Biochemist: The target is the flagellar protein FliT from Oxalobacteraceae: MTSSDVIALYEHIAGLSSQMLAAARANDWASLSMLEQECAEHSRAVESNPLPPLSGADRMRKIALITQILATDRQITEITEPWMARLAEINQRTAAPQELAAH

The starting binder is a nanobody, numbered sequentially along its chain: EVQLVESGGGVVQPGGSLRLSCAASGFTLGGYTTSWVRQAPGKGPEWVSRISRFSGETYYADSVKGRFTISRDNSKNTLYLQMNSLRPEDTALYYCARWSLLGFIEESSSQGTLVTVSS

Folding the sequences together gives this model.
């Protein structure tokens, strides 16, 4: 994997995370689930390939992208975590053992 | 204050079974993709299994596929790992971790639970 390929992979994950945040704000759970799956496929690609050390501008760009992705993930979670807690309450009240479909 | 408390580890013979639990507090478990990670003596951490926060889909490392099952109970805020057909190479410290968009995050509050598989 080249340094250019590494940066492109992080840029793609960053783009997907931005789309996930927009989907979370729009309560679009189908898009959220699909985007998270795609993001996970790219994260496995990073883990599966030993990456050369980056230096200079490429290293700084990678750090900026990682910082952006993690901050965006936190924002997504702040929107979605309360909703998941509410769904768990609804399931308990109806005595249903399975999670309800997106409401 | 995020806390993860693992339990259910122990000593078991090859071919045996164990069920691990991870009780979470300080956050809603179902609001995060969460995972089991293991670390064998003298080795680095190895991701074992993951359950998606949005879809509930489960994923497994090839080394455990068909033998291990991840599940969660959101009403108890608890993650589980059912381990069947255990092998000596499954001997490790097992811990749970939240999964970020870039992979699992080692939680400082997680101590893990030791699984030893020996004859």
């Amino acid at each position: 994997m080249t340094s250019s390929d590494v940066i492109a992979l992080y840029e793609h994950i960053a783009g997907l995370s931005s789309q996930m945040l927009a989907a979370a704000r729009a309560n679009d759970w189908a898009s959220l689930s699909m985007l998270e799956q795609e993001c996970a496929e790219h994260s496995r690609a990073v883990e599966s390939n030993p990456l050369p050390p980056l230096s200079g501008a490429d290293r700084m760009r990678k750090i900026a992208l990682i910082t952006q992705i993690l901050a965006t993930d936190r924002q997504i979670t702040e929107i979605t975590e309360p909703w998941m807690a509410r769904l768990a309450e609804i399931n308990q009240r109806t005595a249903a053992p399975q999670e309800l479909a997106a409401h | 204050e995020v806390q993860l408390v693992e339990s259910g580890g122990g000593v078991v013979q090859p071919g045996g079974s164990l069920r691990l639990s991870c009780a979470a507090s300080g956050f809603t478990l179902g609001g995060y993709t969460t995972s089991w990670v293991r670390q064998a003596p003298g080795k680095g951490p190895e991701w074992v299994s993951r359950i998606s926060r949005f879809s509930g889909e489960t994923y497994y490392a090839d080394s455990v596929k068909g033998r291990f099952t991840i599940s969660r109970d959101n009403s108890k805020n608890t993650l589980y790992l059912q381990m069947n057909s255990l092998r000596p190479e499954d001997t490790a410290l097992y811990y749970c971790a939240r999964w970020s968009l870039l992979g699992f995050i080692e939680e400082s509050s997680s101590q893990g639970t030791l699984v030893t598989v020996s004859s």

How does it sit?

Structural biologist: The structures and binding changes here are computed predictions, not observations. The binder lies against FliT's helices, with L101 against target M20 and I69, L102 against Y10, I13 and I66, and F54 against W29 and L32. Binder R53 forms salt bridges with target E36 and D73, while T28 and Y32 hydrogen-bond to target E81. Throughout, substituted residues are the binder's and their contact partners are FliT's.

Biochemist: The first trial is G30Q with Y59L. Worth it?

Structural biologist: G30 grazes M84, and Y59 grazes Q37. Probably not; binding is predicted to fall. Q30 rests against M84 and A88, while L59 still skims Q37, so the contacts don't explain the decline.

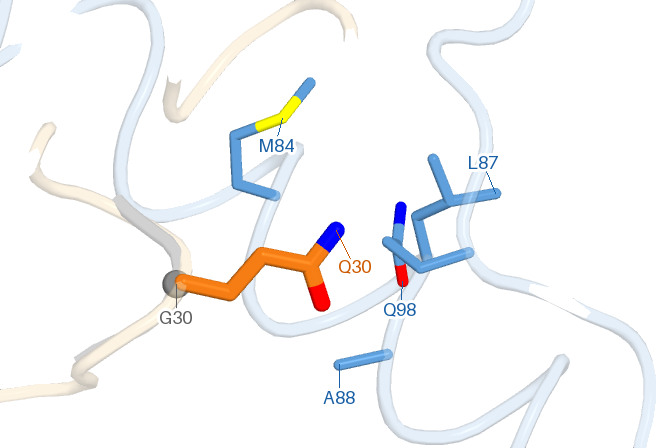
G30Q near target M84 and A88, with the old side chain gray, the new one orange and target residues blue. In every panel, a dashed line is a polar contact in that particular model; the discussion ignores those that don't recur across predictions.

Biochemist: Would dropping Y32D with R50Y mean missing a better binder?

Structural biologist: Y32 lies against T77 and hydrogen-bonds to E81; R50 hardly reaches A40. No, drop it; predicted binding declines sharply. No reliable pose emerges, perhaps partly because aspartate puts negative charge beside E81.

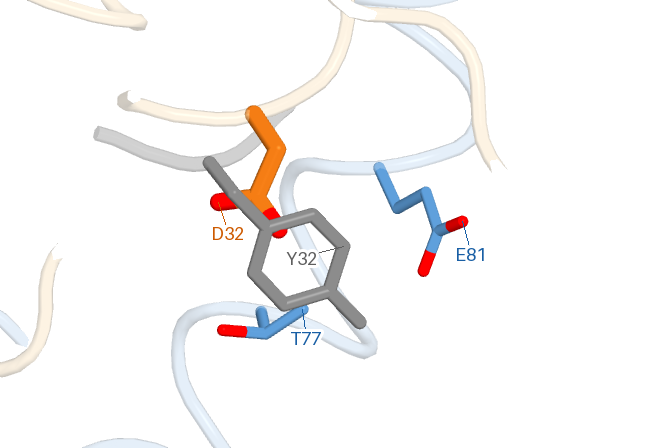
Y32D beside target T77 and E81.

Biochemist: True or false: Y32L with S100G changes binding very little.

Structural biologist: Y32 holds T77 and E81, while S100 brushes L70 and D73. False; modelled binding deteriorates greatly, and the placement is uncertain. Leucine lacks tyrosine's hydroxyl, and glycine may loosen the loop carrying binder L101.

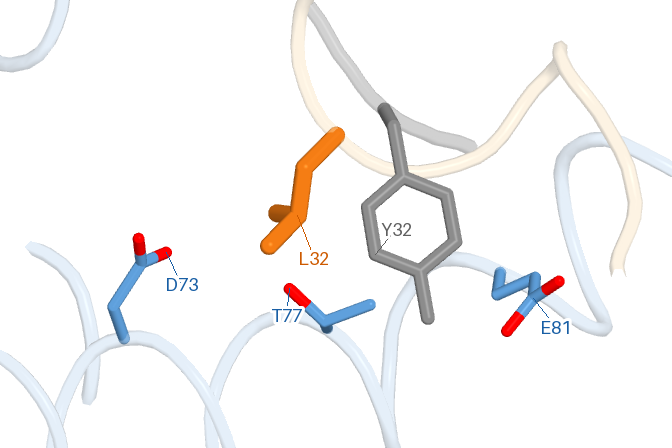
Y32L laid onto the earlier pose, near target D73, T77 and E81.

Biochemist: Does Y59N with F104R hurt binding?

Structural biologist: Y59 skims Q37, and F104 has no steady partner. No, it is predicted to help, and this becomes the parent sequence. N59 grazes R44, and R104 remains unengaged. Binder residues 53 to 55 gain backbone hydrogen bonds to target E36, although binder E57 loses its bond to Q37, so the benefit may be indirect.

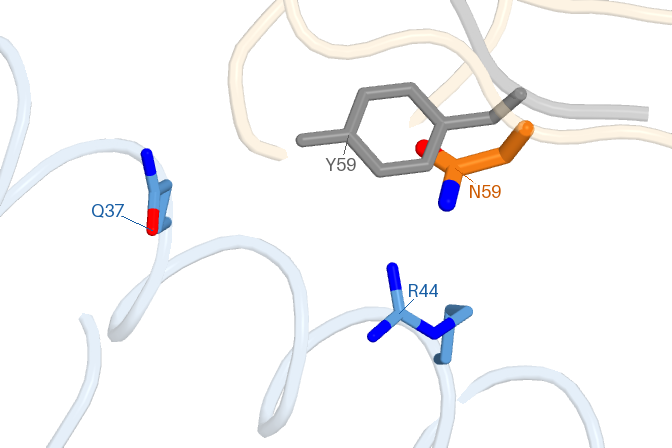
Y59N near target Q37 and R44.

Biochemist: Is Y32A with L101F worth trying?

Structural biologist: Y32 contacts T77 and E81. L101 nestles among S17, M20, C39, I69 and D73, with backbone hydrogen bonds to S43 and D73. Probably not; a large loss is predicted. Without a dependable pose, I can only suspect the missing tyrosine ring or crowding by phenylalanine.

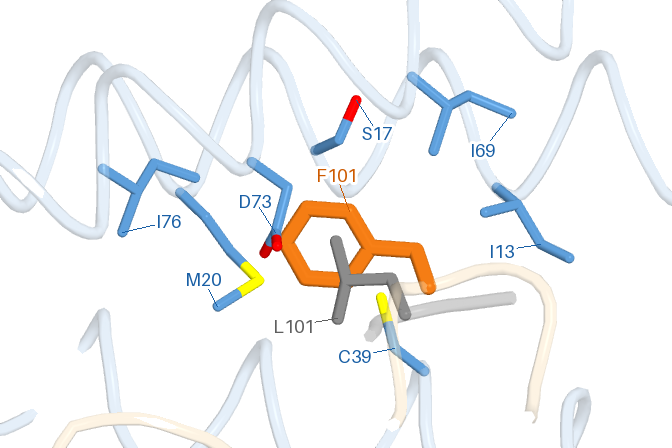
L101F among target S17, M20, C39 and I69.

Biochemist: I'm tempted to drop L101F paired with N59Y. Would I miss an improvement?

Structural biologist: L101 occupies that same pocket, and N59 just reaches R44. No; binding is expected to decline. Y59 leans on R44, and F101 keeps the pocket contacts but loses both backbone bonds. Binder T33 also loses its bond to E36. The ring may fit only by displacing the backbone.

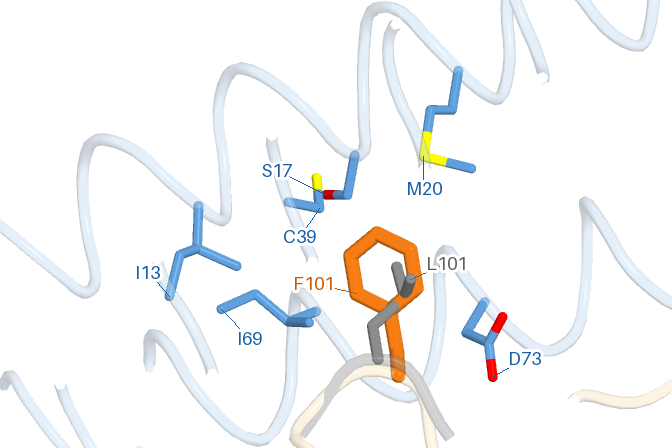
L101F beside target M20, I69 and D73.

Biochemist: True or false: T28R with S55Y makes little difference.

Structural biologist: T28 touches E81, M84 and A85, and S55 touches Q37; they make backbone bonds to E81 and E36, respectively. False; predicted binding weakens. R28 forms a salt bridge with E81 and Y55 meets W29, but the pose shifts and binder Y32 loses T77 and E81. That loss probably outweighs the new contacts.

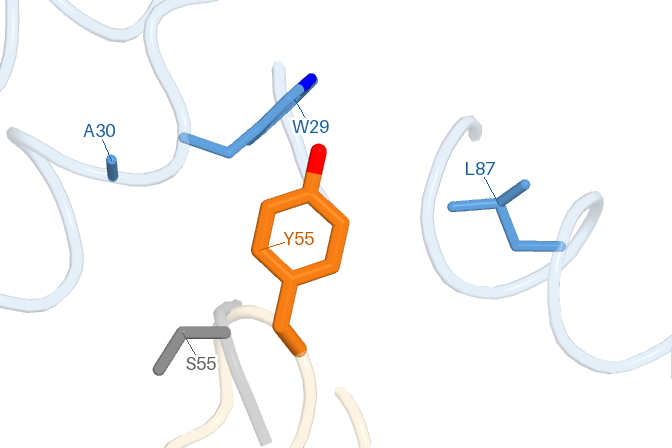
S55Y near target W29, with the old binder laid onto the new pose.

Biochemist: Does G30V with S100D hurt?

Structural biologist: G30 only brushes M84, as S100 does L70 and D73. No, it helps in the model, and both substitutions join the parent sequence. V30 settles against M84 and D100 against L70. Binder T28 gains a hydrogen bond to E81 and N74 reaches A88, though two backbone bonds to target E36 disappear. Closer packing, such as valine against nonpolar methionine, may explain the gain.

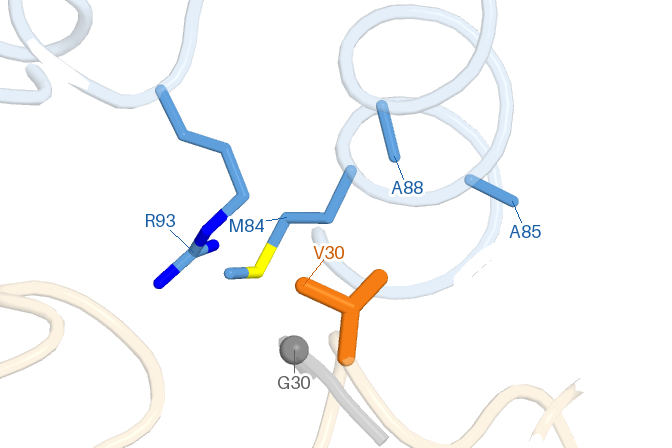
G30V near target M84, A85 and A88.

Biochemist: I'm thinking about T28K with R53Q. Worth it?

Structural biologist: T28 hydrogen-bonds to E81, while R53 pairs with D73 and bonds to T77. Probably not; binding is predicted to fall steeply. No convincing pose remains. Neutral glutamine cannot keep the salt bridge, a plausible cost, though lysine may contribute.

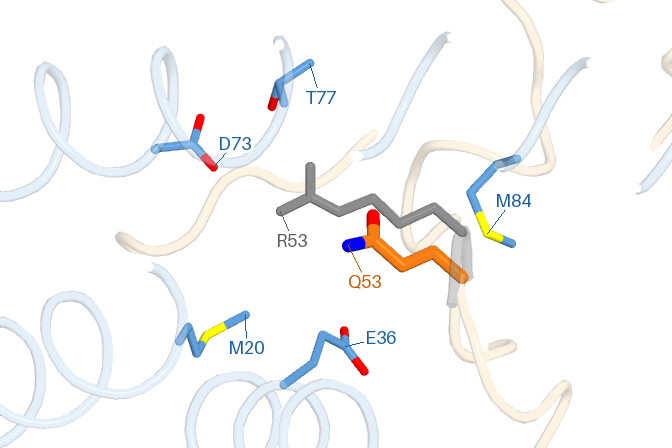
R53Q near target E36, D73 and T77.

Biochemist: Would skipping F54P with L102V cost me a better binder?

Structural biologist: F54 covers a broad patch including M20, W29, L32 and I76; L102 contacts Y10, I13, I66, I69 and L70. No; computed binding is far weaker. The binder sits differently, with P54 grazing Y10, S43 and I69, and V102 against W83. Shrinking two hydrophobic anchors probably undermines the original arrangement.

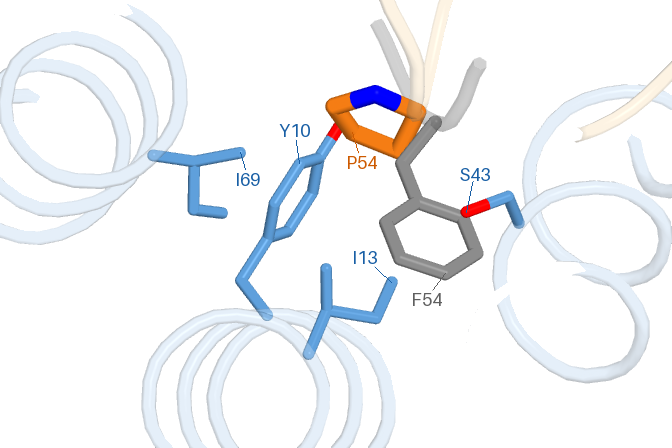
F54P near target Y10, S43 and I69, with the old binder laid onto the new pose.

Biochemist: True or false: L101W with L102I hardly changes binding.

Structural biologist: These leucines fill neighbouring sites around target I69. False; predicted binding deteriorates badly, with no trustworthy pose. Tryptophan is bulkier and isoleucine branches nearer the backbone, suggesting that shape matters as well as hydrophobicity.

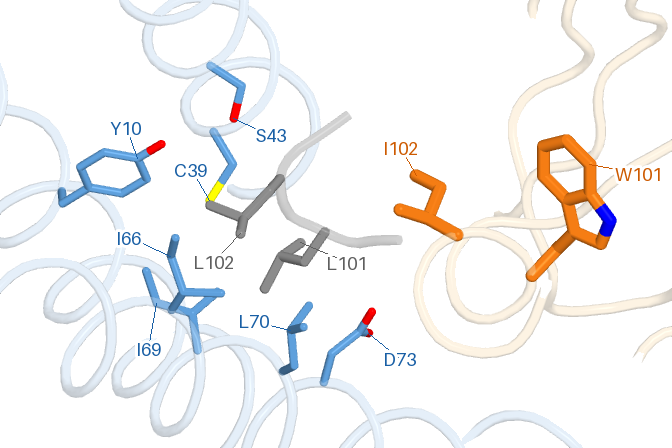
L101W and L102I laid onto the earlier pose, near target Y10, C39 and I69.

Biochemist: Does Y32H with L102Y hurt?

Structural biologist: Y32 contacts T77 and E81, and L102 sits in the patch around I66. Yes, it is predicted to hurt considerably. H32 keeps E81 but loses T77, and Y102 retains only Y10 and I66. Binder L101 also loses its backbone bond to D73. Tyrosine may be too large and polar for leucine's place.

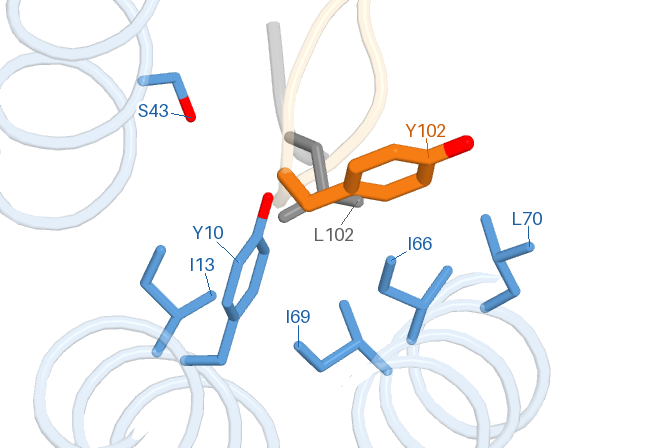
L102Y among target Y10, I13, I66 and L70.

Biochemist: Would S52Y with F54L be worthwhile?

Structural biologist: S52 skims E36; F54 spans the W29 patch and makes a backbone bond to E36. Probably not; a large drop is expected. Y52 meets E36 and A40, but L54 keeps only its packing against L32, E36 and T80. Losing the ring's broad coverage is the likely cost.

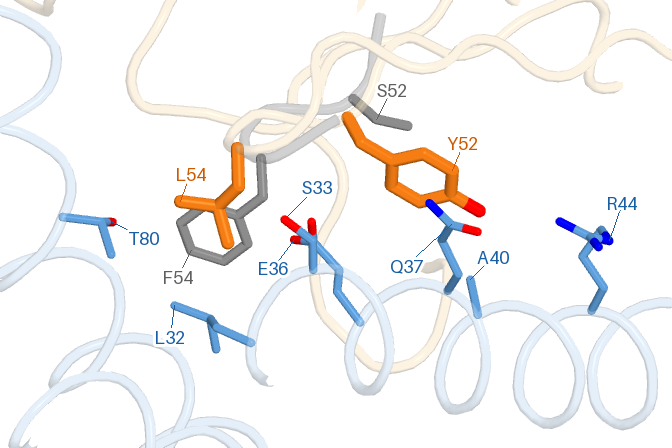
S52Y and F54L near target L32, E36, A40 and T80.

Biochemist: If I leave out S52G with R104F, am I missing a gain?

Structural biologist: S52 lightly touches E36, and R104 now grazes I66 and L70. No; modelled binding declines greatly. G52 has no stable contact, F104 remains marginal, and binder T28 loses its hold on E81. The local contacts don't readily explain so large an effect.

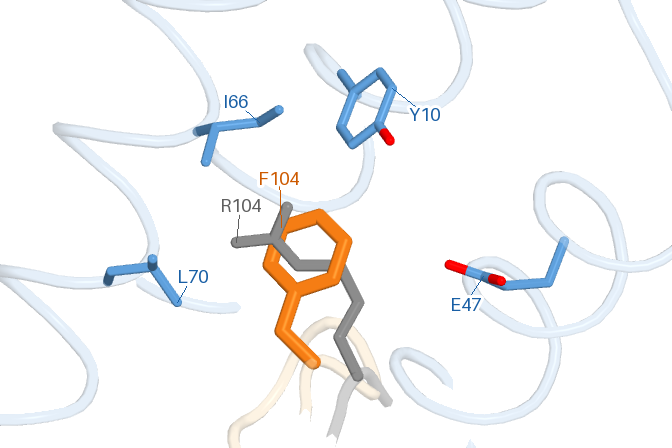
R104F near target I66 and L70.

Biochemist: True or false: V30M with D100Y leaves binding much the same.

Structural biologist: V30 rests on M84, and D100 on L70. False; predicted binding is much worse. The binder cannot be placed reliably, possibly because these larger side chains crowd the interface.

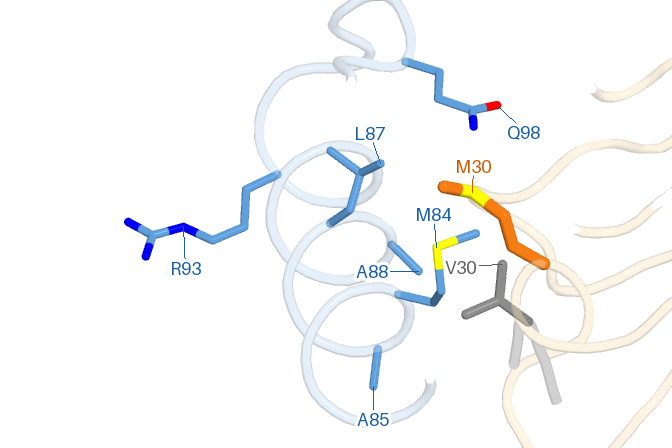
V30M near target M84, L87 and A88.

Biochemist: Does G31A with S52L hurt?

Structural biologist: G31 brushes T77, E81 and M84, and S52 brushes E36. No, it is predicted to help, and both enter the parent sequence. A31 presses against E81 and M84, and L52 against E36, Q37 and A40. Binder R53 and S55 regain backbone bonds to E36, and F54 adds one to S33, though T28 loses a bond to E81. The added nonpolar bulk probably fills gaps.

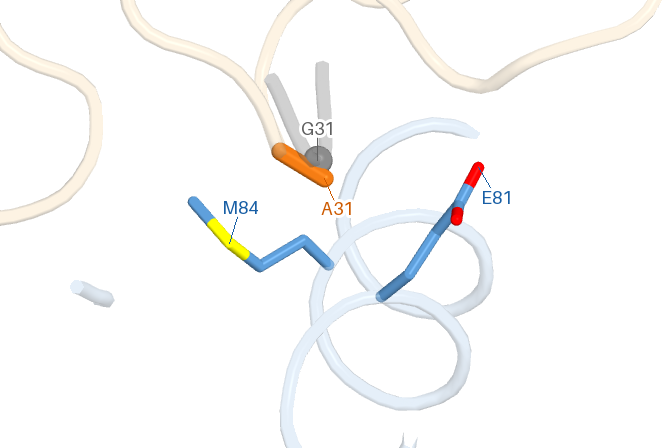
G31A beside target E81 and M84.

Biochemist: What about L52G with N59Y? Worth it?

Structural biologist: L52 lies across E36, Q37 and A40, while N59 grazes R44. Probably not; binding is predicted to fall sharply. G52 scarcely reaches E36, and Y59 only skims Q37, A40 and R44. Binder T33 and E57 gain contacts, but apparently too little to replace leucine's packing.

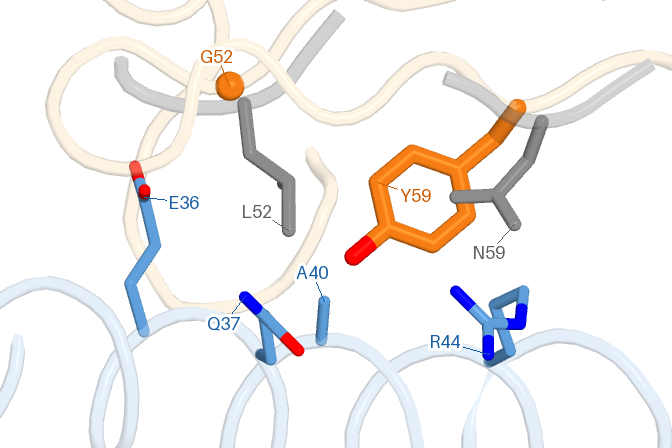
L52G and N59Y near target E36, Q37, A40 and R44.

Biochemist: Which design comes out best?

Structural biologist: The one carrying G30V, G31A, S52L, Y59N, S100D and F104R: EVQLVESGGGVVQPGGSLRLSCAASGFTLVAYTTSWVRQAPGKGPEWVSRILRFSGETNYADSVKGRFTISRDNSKNTLYLQMNSLRPEDTALYYCARWDLLGRIEESSSQGTLVTVSS

It is predicted to bind far better than the start, with moderate confidence in its interface.

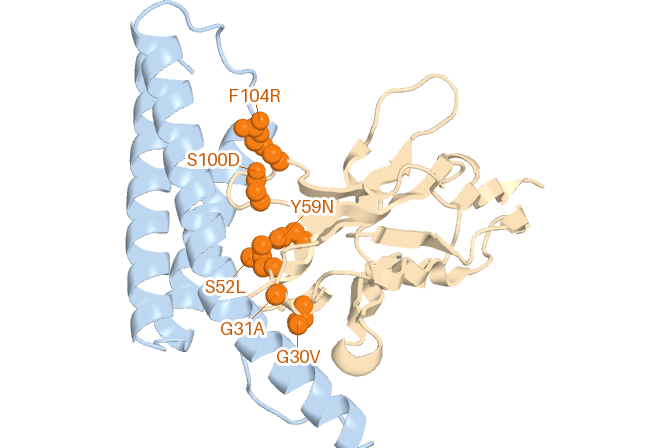
The final complex, with the target pale blue, the binder pale orange and side chains that differ from the start as orange spheres.

Biochemist: So what does FliT want from a binder?

Structural biologist: The predictions favor leucines at binder 101 and 102 for the hydrophobic sites around target I69, and phenylalanine at 54 for the W29 patch. Polar contacts complete the fit: binder R53 pairs with target D73, T28 and Y32 hydrogen-bond to E81, and residues 53 to 55 make backbone bonds to E36. Around this core, they favor modest nonpolar side chains at binder 30, 31 and 52, alongside N59, D100 and R104.

They disfavor aromatic replacements for the leucine pair, shrinking binder Y32 or F54, long basic residues at 28, removing the charge at 53, and glycine at 52. The substitutions come in pairs, so each individual preference remains an inference.